Mutating an antibody Fv against a bacterial GAF domain-containing protein

The target was a GAF domain-containing protein from bacteria.

Target sequence: MNSDAILNDHMIAEATLTAHLLDVALKAGYTTDQINDLLCEIANKTAISEFWISDETGQVVYTNIPDIEFSFGTDPSGTEQAAAFAKLLTEDASVVVQPFMNRTYDHQSFKYVAVRGVDQARVVQVGISANNM

Starting Fv, numbered sequentially along each chain: VH: QVQLVQSGAEVKKPGSSVKVSCKASGGKFSDLNINWVRQAPGQGLEWMGGIILFNDITNYAQKFQGRVTITADKSTSTAYMELSSLRSEDTAVYYCARARFKSQDGPILISVWGQGTTVTVSS VL: QSVLTQPPSASGTPGQRVTISCSGSSSNIGRYDVNWYQQLPGTAPKLLIYDNNKRPSGVPDRFSGSKSGTSASLAISGLQSEDEADYYCAAWDYSLNNVVFGGGIKLTVL

The two are predicted to dock like this:
């Protein structure tokens, strides 16, 4: 079994656990700030560098990354790197896996994997920096 | 709600350096993406680079690579841009600005601007 | 020599509609969203249009933006004297790894 397949499986599990964590936190009455603080804590303690969690429109509503104005949108055929994750908002896919790719702004190599939300239609995405592995 | 206030005007000689400050208020400083843009007299806008304070990553325009250094002091909520080996063509208004990511990949949106700092380089 | 090309000036009379153009390439406007900045004399630039056609809060709906291929346009309808300013287009450029700006267009309201 190659290292890419193993990493994909672990990242799918991480995204799935995040989707369930979110559902439990929301049922427990956590605010957006409390959820984002929890995501920041996890990112500081693990190899997961980034969390990107959308609402049903693709607009990011939970993240550990500050100062964003980001939507996955609803059209997976878009030209932006993140557009393919919009498949998760429809019946087109239950998991989306991307390889390590250089980011446009800072050229850092990141890998993103996402699953559907469990409480409602969402993109639930985790990202790992190549520098962390 | 984020506000950016820059240091005052400076007059410099060729060959020297200048360090312009940009103090942020109205938000959490460590969350900001601070960029620098300059404007020579009667000219357009020119992006110089920026710093992502969350992870301390800098990105510099190639034209300024090796002459510009962008730093920050989180204890004073202040970003700095230092330009070395000044020439007369470096005479400009220097702006700091808040930028936001438009996606996890980038690119950025420059949204809130400081008031500008005039730097004059003359003998 | 700006990466994005704008005419150096434009003019109009109050109430008129004016269109301001911006031309780029496949490495910038052809790939990324266009933003527009208004700069009143002696002031810092202000974000006017983002993501090709969106207005920040406080920008009147008489300002509109569009993009087609590697070109973008800013339209100002119902021109007013306070619209006299410099206008800059901006986009990310993939090859340069930069935010690139147009050279600016001075709009005069007669």
């Amino acid at each position: 079994m190659n290292s890419d397949a193993i990493l994909n499986d672990h990242m799918i599990a991480e995204a799935t656990l995040t989707a369930h964590l979110l559902d439990v936190a929301l049922k427990a009455g956590y605010t957006t700030d409390q959820i984002n603080d929890l995501l920041c804590e996890i990112a500081n303690k693990t190899a997961i560098s980034e969390f990107w969690i959308s609402d049903e429109t693709g607009q990011v509503v939970y993240t550990n990354i500050p100062d964003i104005e980001f939507s996955f949108g609803t059209d997976p055929s878009g030209t932006e790197q993140a557009a393919a994750f919009a498949k998760l908002l429809t019946e087109d896919a239950s998991v989306v896996v991307q390889p390590f790719m250089n980011r446009t702004y800072d050229h850092q190599s990141f890998k993103y994997v996402a699953v559907r939300g469990v409480d409602q239609a969402r993109v639930v995405q985790v990202g790992i920096s190549a520098n962390n592995m | 709600q984020v506000q950016l206030v820059q240091s005052g005007a400076e007059v410099k000689k060729p060959g020297s350096s200048v360090k312009v400050s940009c103090k942020a208020s109205g938000g959490k400083f460590s969350d900001l993406n601070i960029n620098w843009v300059r404007q020579a007299p009667g000219q357009g806008l020119e992006w110089m680079g920026g710093i992502i304070l969350f992870n301390d990553i800098t990105n510099y325009a190639q034209k300024f690579q090796g002459r510009v250094t962008i730093t920050a002091d989180k204890s004073t909520s202040t970003a700095y841009m230092e330009l070395s080996s000044l020439r007369s063509e470096d005479t400009a208004v220097y702006y700091c600005a808040r930028a936001r990511f438009k996606s996890q990949d980038g690119p950025i949106l420059i949204s809130v601007w400081g008031q500008g700092t005039t730097v004059t380089v003359s003998s | 020599q700006s990466v994005l090309t704008q005419p150096p000036s434009a003019s109009g009379t109050p109430g008129q509609r004016v269109t301001i153009s911006c031309s780029g390439s496949s490495s910038n406007i052809g790939r990324y969203d266009v933003n527009w900045y208004q700069q009143l004399p002696g002031t810092a630039p202000k974000l006017l249009i983002y993501d090709n056609n969106k207005r920040p809060s406080g920008v009147p709906d008489r300002f509109s933006g569009s993009k087609s291929g590697t070109s973008a346009s800013l339209a100002i309808s119902g021109l007013q004297s306070e619209d006299e300013a410099d206008y800059y287009c901006a986009a990310w450029d993939y090859s340069l790894n930069n935010v690139v700006f147009g050279g600016g267009i001075k709009l005069t309201v007669l």

All structures and changes in binding were computed, not measured.

The first trial applied heavy F101Y + light Y32K to the starting template. Heavy F101 had backbone hydrogen bonds with target D67 and E69 and rested against target Y105, while light Y32 grazed target T104. The pair made predicted binding much weaker. No reliable bound structure emerged, so contacts could not explain the loss.

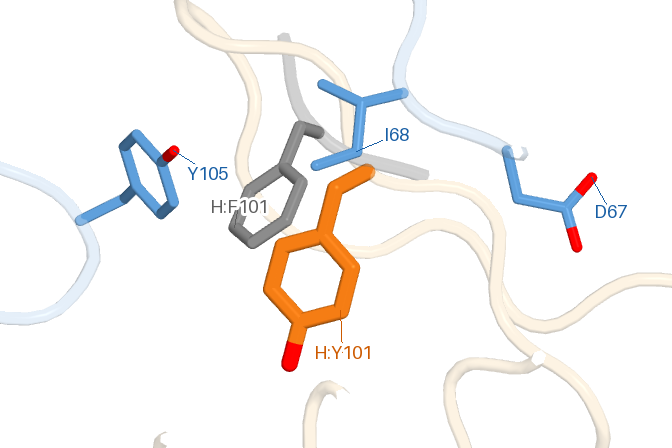
Heavy F101Y is shown near target D67, I68 and Y105, with the old side chain gray, the new one orange and target residues blue. Only one of the repeated predictions is pictured each time, with dashes for its possible hydrogen bonds; the description keeps to bonds found in a majority of the models.

The second trial was heavy R100V + light N97G. Heavy R100 touched target D67 and formed a salt bridge with target E69, and light N97 hydrogen-bonded to target H107. The predicted effect was strongly favorable, and this became the template. Heavy V100 lay against target I68 and E69, while light G97 only brushed target T104. Heavy K102 took over the salt bridge, and heavy N33 and Q104 gained hydrogen bonds to target D67 and Q81, respectively. A compact hydrophobic residue may have let heavy CDR-H3 settle better, though neither mutation was tested alone.

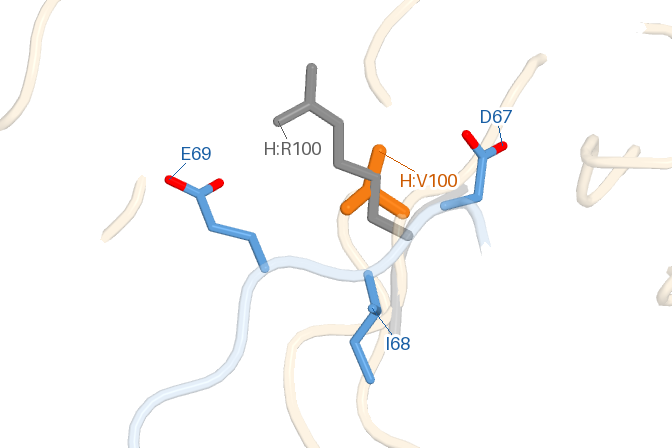
Heavy R100V is shown with target D67, I68 and E69.

Heavy D31N + heavy K102R changed the residue resting on target P66 and the one paired with target E69. In the model, this reduced affinity. Both contacts survived, but heavy F54 lost target I65 and heavy Q104 lost target Q81, suggesting that even conservative changes could unsettle other parts of the interface.

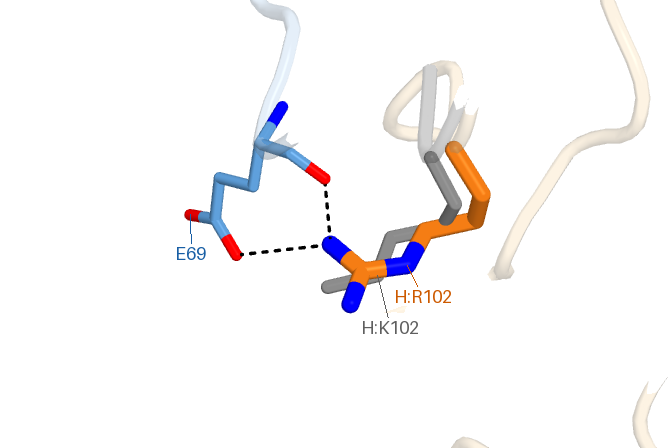
Heavy K102R is shown beside target E69.

Heavy S103F replaced a small CDR-H3 residue lying against target F70. Predicted affinity decreased sharply. The complex could not be modelled with confidence, but a phenyl ring may have been too bulky for the serine's place.

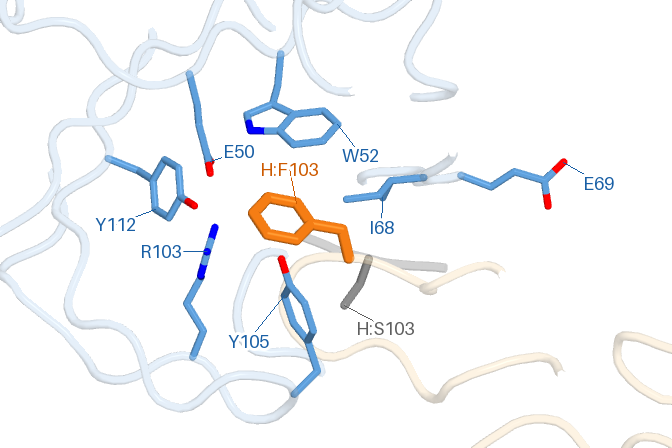
Heavy S103F is shown among target residues including W52, I68 and Y112.

In heavy D31R + heavy V100S, the original aspartate touched target P66 and the valine touched target I68 and E69. The variant was predicted to bind far less well than the template. With no dependable structure, the charge reversal and the loss of hydrophobic packing both remained possible causes.

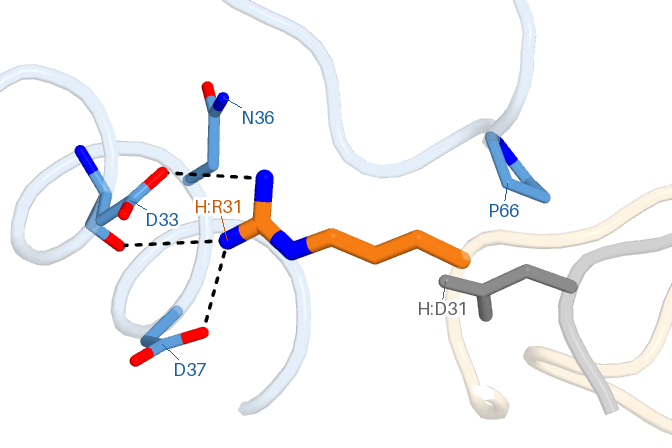
Heavy D31R is shown with target D33, N36, D37 and P66.

Next came heavy Q104R + heavy G106F. Heavy Q104 nestled among target W52, F70 and Y112 and hydrogen-bonded to target Q81 and Q125, while heavy G106 skimmed target T104 and Y105. Relative to the template, the pair greatly lowered computed affinity. The binding geometry was uncertain, though either larger side chain could plausibly have crowded the loop out of its site.

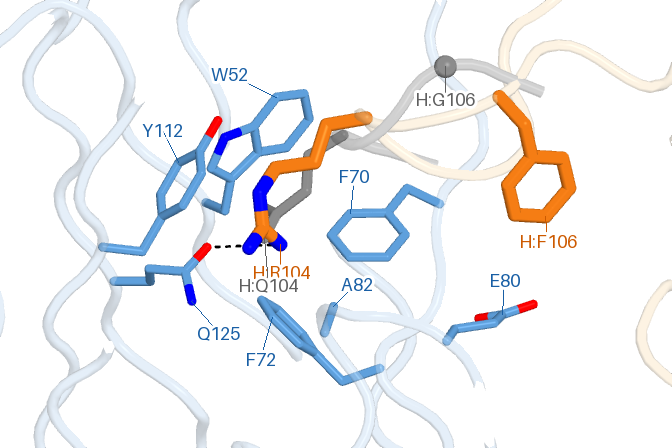
Heavy Q104R + heavy G106F is shown with target residues including W52, F70, Y112 and Q125.

Light W92Y + light G97Q altered CDR-L3, where the tryptophan lay against target T104 and Y105 and the glycine hardly reached target T104. The mutations made modelled binding much weaker. Light Y92 hydrogen-bonded to the backbone of target T104 but no longer packed against target Y105, and light Q97 bonded to target H107. Heavy N33 and F101 lost their backbone bonds to target D67, so the new polar contacts may have come at the expense of the heavy chain's fit.

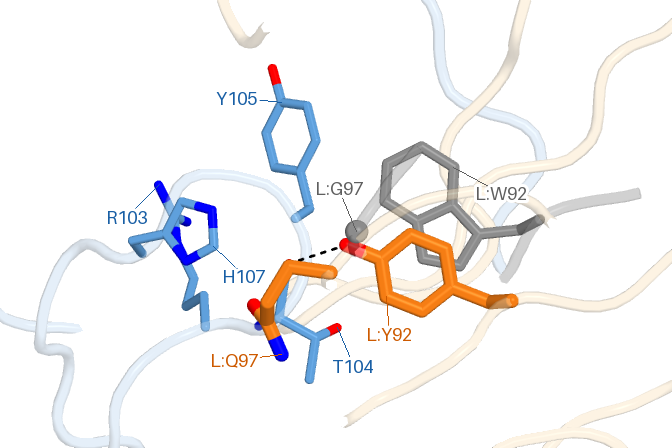
Light W92Y + light G97Q is shown with target R103, T104, Y105 and H107.

Heavy D105Y replaced an aspartate that touched target Q81, held target T104 through backbone and side-chain hydrogen bonds, and paired with the backbone of target Y105. The computed effect was strongly unfavorable. The tyrosine touched target R103 and kept the bond to target Y105, but those to target T104 vanished, and heavy Q104 lost target Q81. Aromatic packing apparently could not replace that polar network.

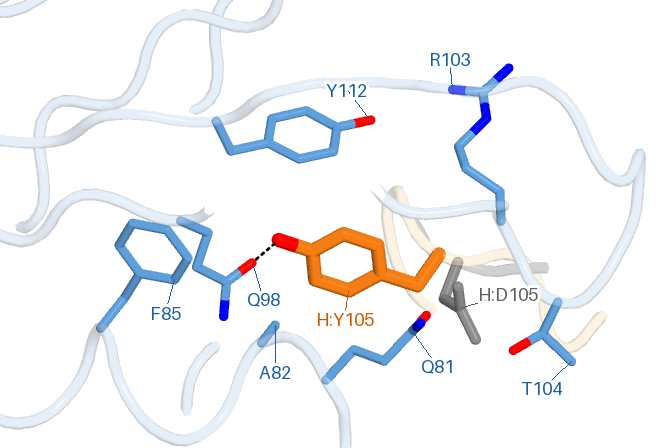
Heavy D105Y is shown with target residues including Q81, R103 and T104.

The next trial was heavy N55K + light Y94S. Heavy N55, in CDR-H2, had no lasting target contact, and light Y94 leaned on target T104. Predicted affinity increased, and both mutations entered the template. Heavy K55 formed a salt bridge with target E50 and a hydrogen bond to target Y105, despite lying near the positive target R103. Light S94 only grazed target T104, while light R31 and Y32 gained contacts with target T79 and E80, respectively. Either the charge pair or this closer approach of CDR-L1 could have helped.

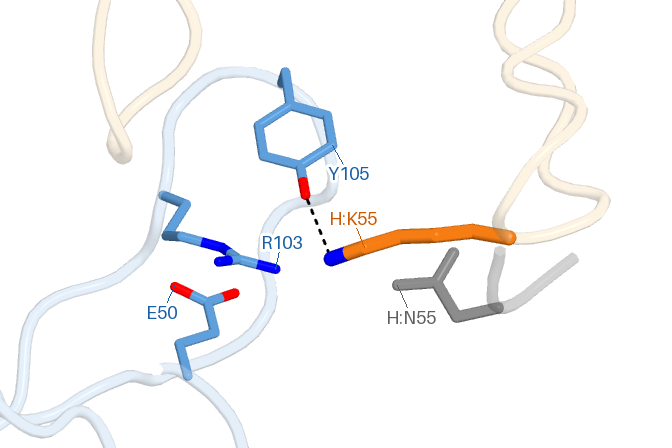
Heavy N55K is shown with target E50, R103 and Y105.

Heavy I52D + light G97D replaced an isoleucine resting on target Y105 and the glycine near target T104. The variant fell far short of the template in predicted binding. Heavy D52 found no stable partner, light D97 touched target H107, and heavy Q104 lost target Q81. Trading hydrophobic contact for an unpaired charge was probably costly, although the light mutation may have contributed.

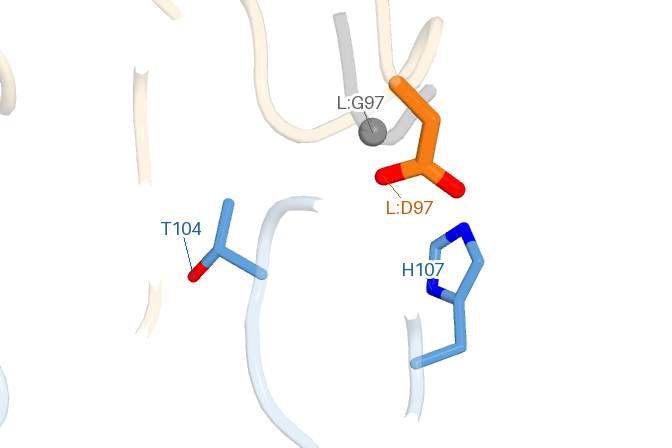
Light G97D is shown with target T104 and H107.

Heavy I52Y changed the same isoleucine beside target Y105, this time alone. It raised predicted affinity above the template's and was carried forward. The tyrosine packed against target I65 and hydrogen-bonded to the backbone of target P66. A ring with a polar tip seemed to suit this patch, offering packing and reach that aspartate lacked. The gain came even though heavy K55 lost its salt bridge, a loss perhaps offset by its separation from target R103.

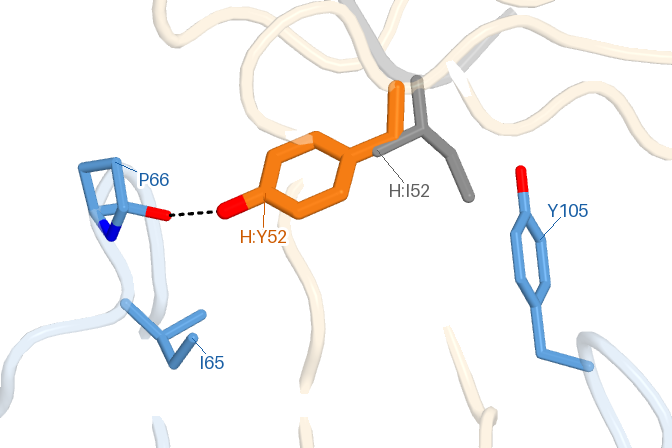
Heavy I52Y is shown with target I65, P66 and Y105.

Heavy S103Y returned to the serine against target F70. It made predicted binding much weaker. The tyrosine met target E80 instead, and heavy Y52 and F54 both lost target I65. Together with the phenylalanine result, this suggested that an aromatic ring did not fit here.

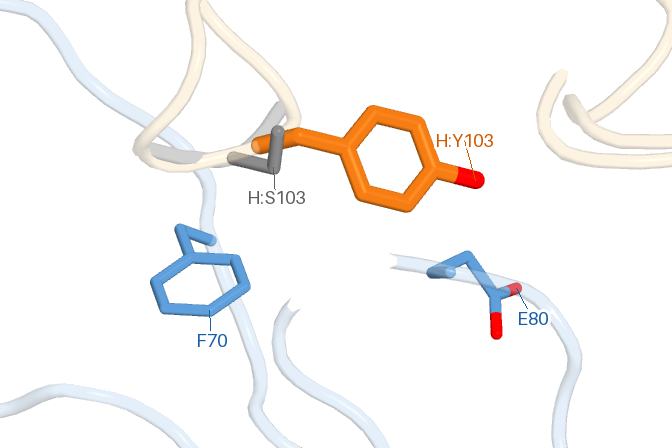
Heavy S103Y is shown with target F70 and E80.

Light W92Y was then tried alone. In this template the tryptophan covered target T104 and Y105 and hydrogen-bonded to the threonine. The modelled effect was unfavorable. Tyrosine kept the threonine contacts but exchanged packing against target Y105 for a bond to its backbone, implying that the broader tryptophan ring was worth more than an added hydrogen bond.

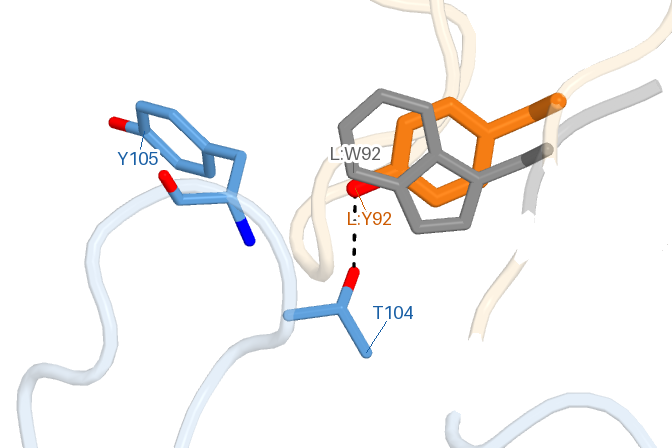
Light W92Y is shown with target T104 and Y105.

In heavy I108L + light R31N, the original isoleucine brushed target Y105, while the arginine lay against target T79 and bonded to it through its own backbone. The pair was predicted to reduce affinity greatly. Heavy L108 made no persistent contact, light N31 hydrogen-bonded to target T79 without packing, and light Y32 lost target E80. A looser CDR-L1 may have accounted for part of the drop.

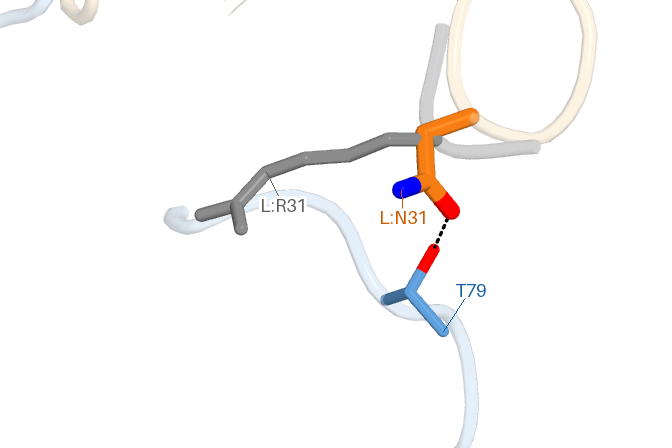
Light R31N is shown beside target T79.

Heavy A99N + heavy K102R changed an alanine that scarcely reached target D67 and the lysine holding target E69 by a salt bridge and a hydrogen bond. Computed affinity decreased steeply, and no trustworthy structure was available to show why.

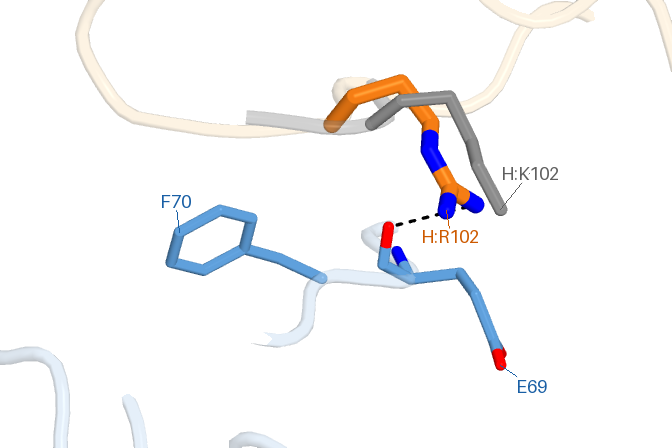
Heavy K102R is shown with target E69 and F70.

The best design overall carried heavy I52Y + N55K + R100V and light Y94S + N97G. It was predicted to bind far better than the start, with a confidently modelled interface.

Final Fv: VH: QVQLVQSGAEVKKPGSSVKVSCKASGGKFSDLNINWVRQAPGQGLEWMGGIYLFKDITNYAQKFQGRVTITADKSTSTAYMELSSLRSEDTAVYYCARAVFKSQDGPILISVWGQGTTVTVSS VL: QSVLTQPPSASGTPGQRVTISCSGSSSNIGRYDVNWYQQLPGTAPKLLIYDNNKRPSGVPDRFSGSKSGTSASLAISGLQSEDEADYYCAAWDSSLGNVVFGGGIKLTVL

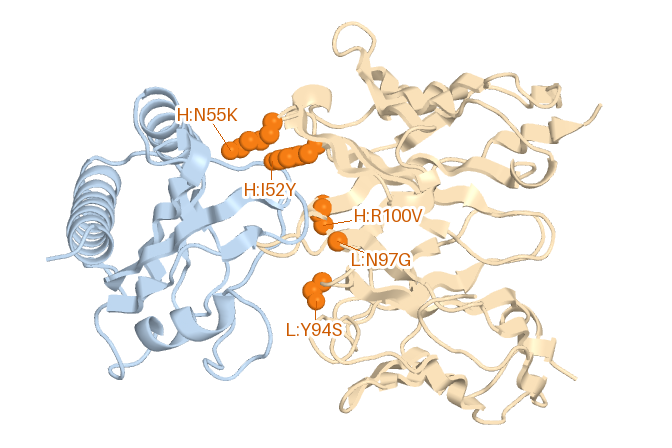
The final complex is shown with the target pale blue, the binder pale orange and side chains that differ from the start as orange spheres.

Against this target, the predictions favored an interface centered on heavy CDR-H3. Along target D67 to F70, that meant a salt bridge from heavy R98, compact hydrophobic heavy V100, backbone pairing and aromatic packing from heavy F101, positive heavy K102 and small heavy S103. Heavy Q104 supplied a neutral amide among the target's aromatic rings, and heavy D105 a short polar group for target T104. Around this core, the models preferred aromatic heavy Y52 and F54 on target I65 and P66, the broad ring of light W92 on target T104 and Y105, and light R31 and Y32 against target T79 and E80. Heavy K55 and V100 and the small light S94 and G97 were favored only as members of pairs.

The predictions argued against aromatic rings at heavy 103 or 105 and tyrosine at light 92. Less certainly, since they came in pairs, they also disfavored aspartate at heavy 52, arginine at heavy 102 or 104, and larger residues at light 97. A new hydrogen bond did not by itself ensure better predicted binding, especially where existing packing or backbone pairing was lost.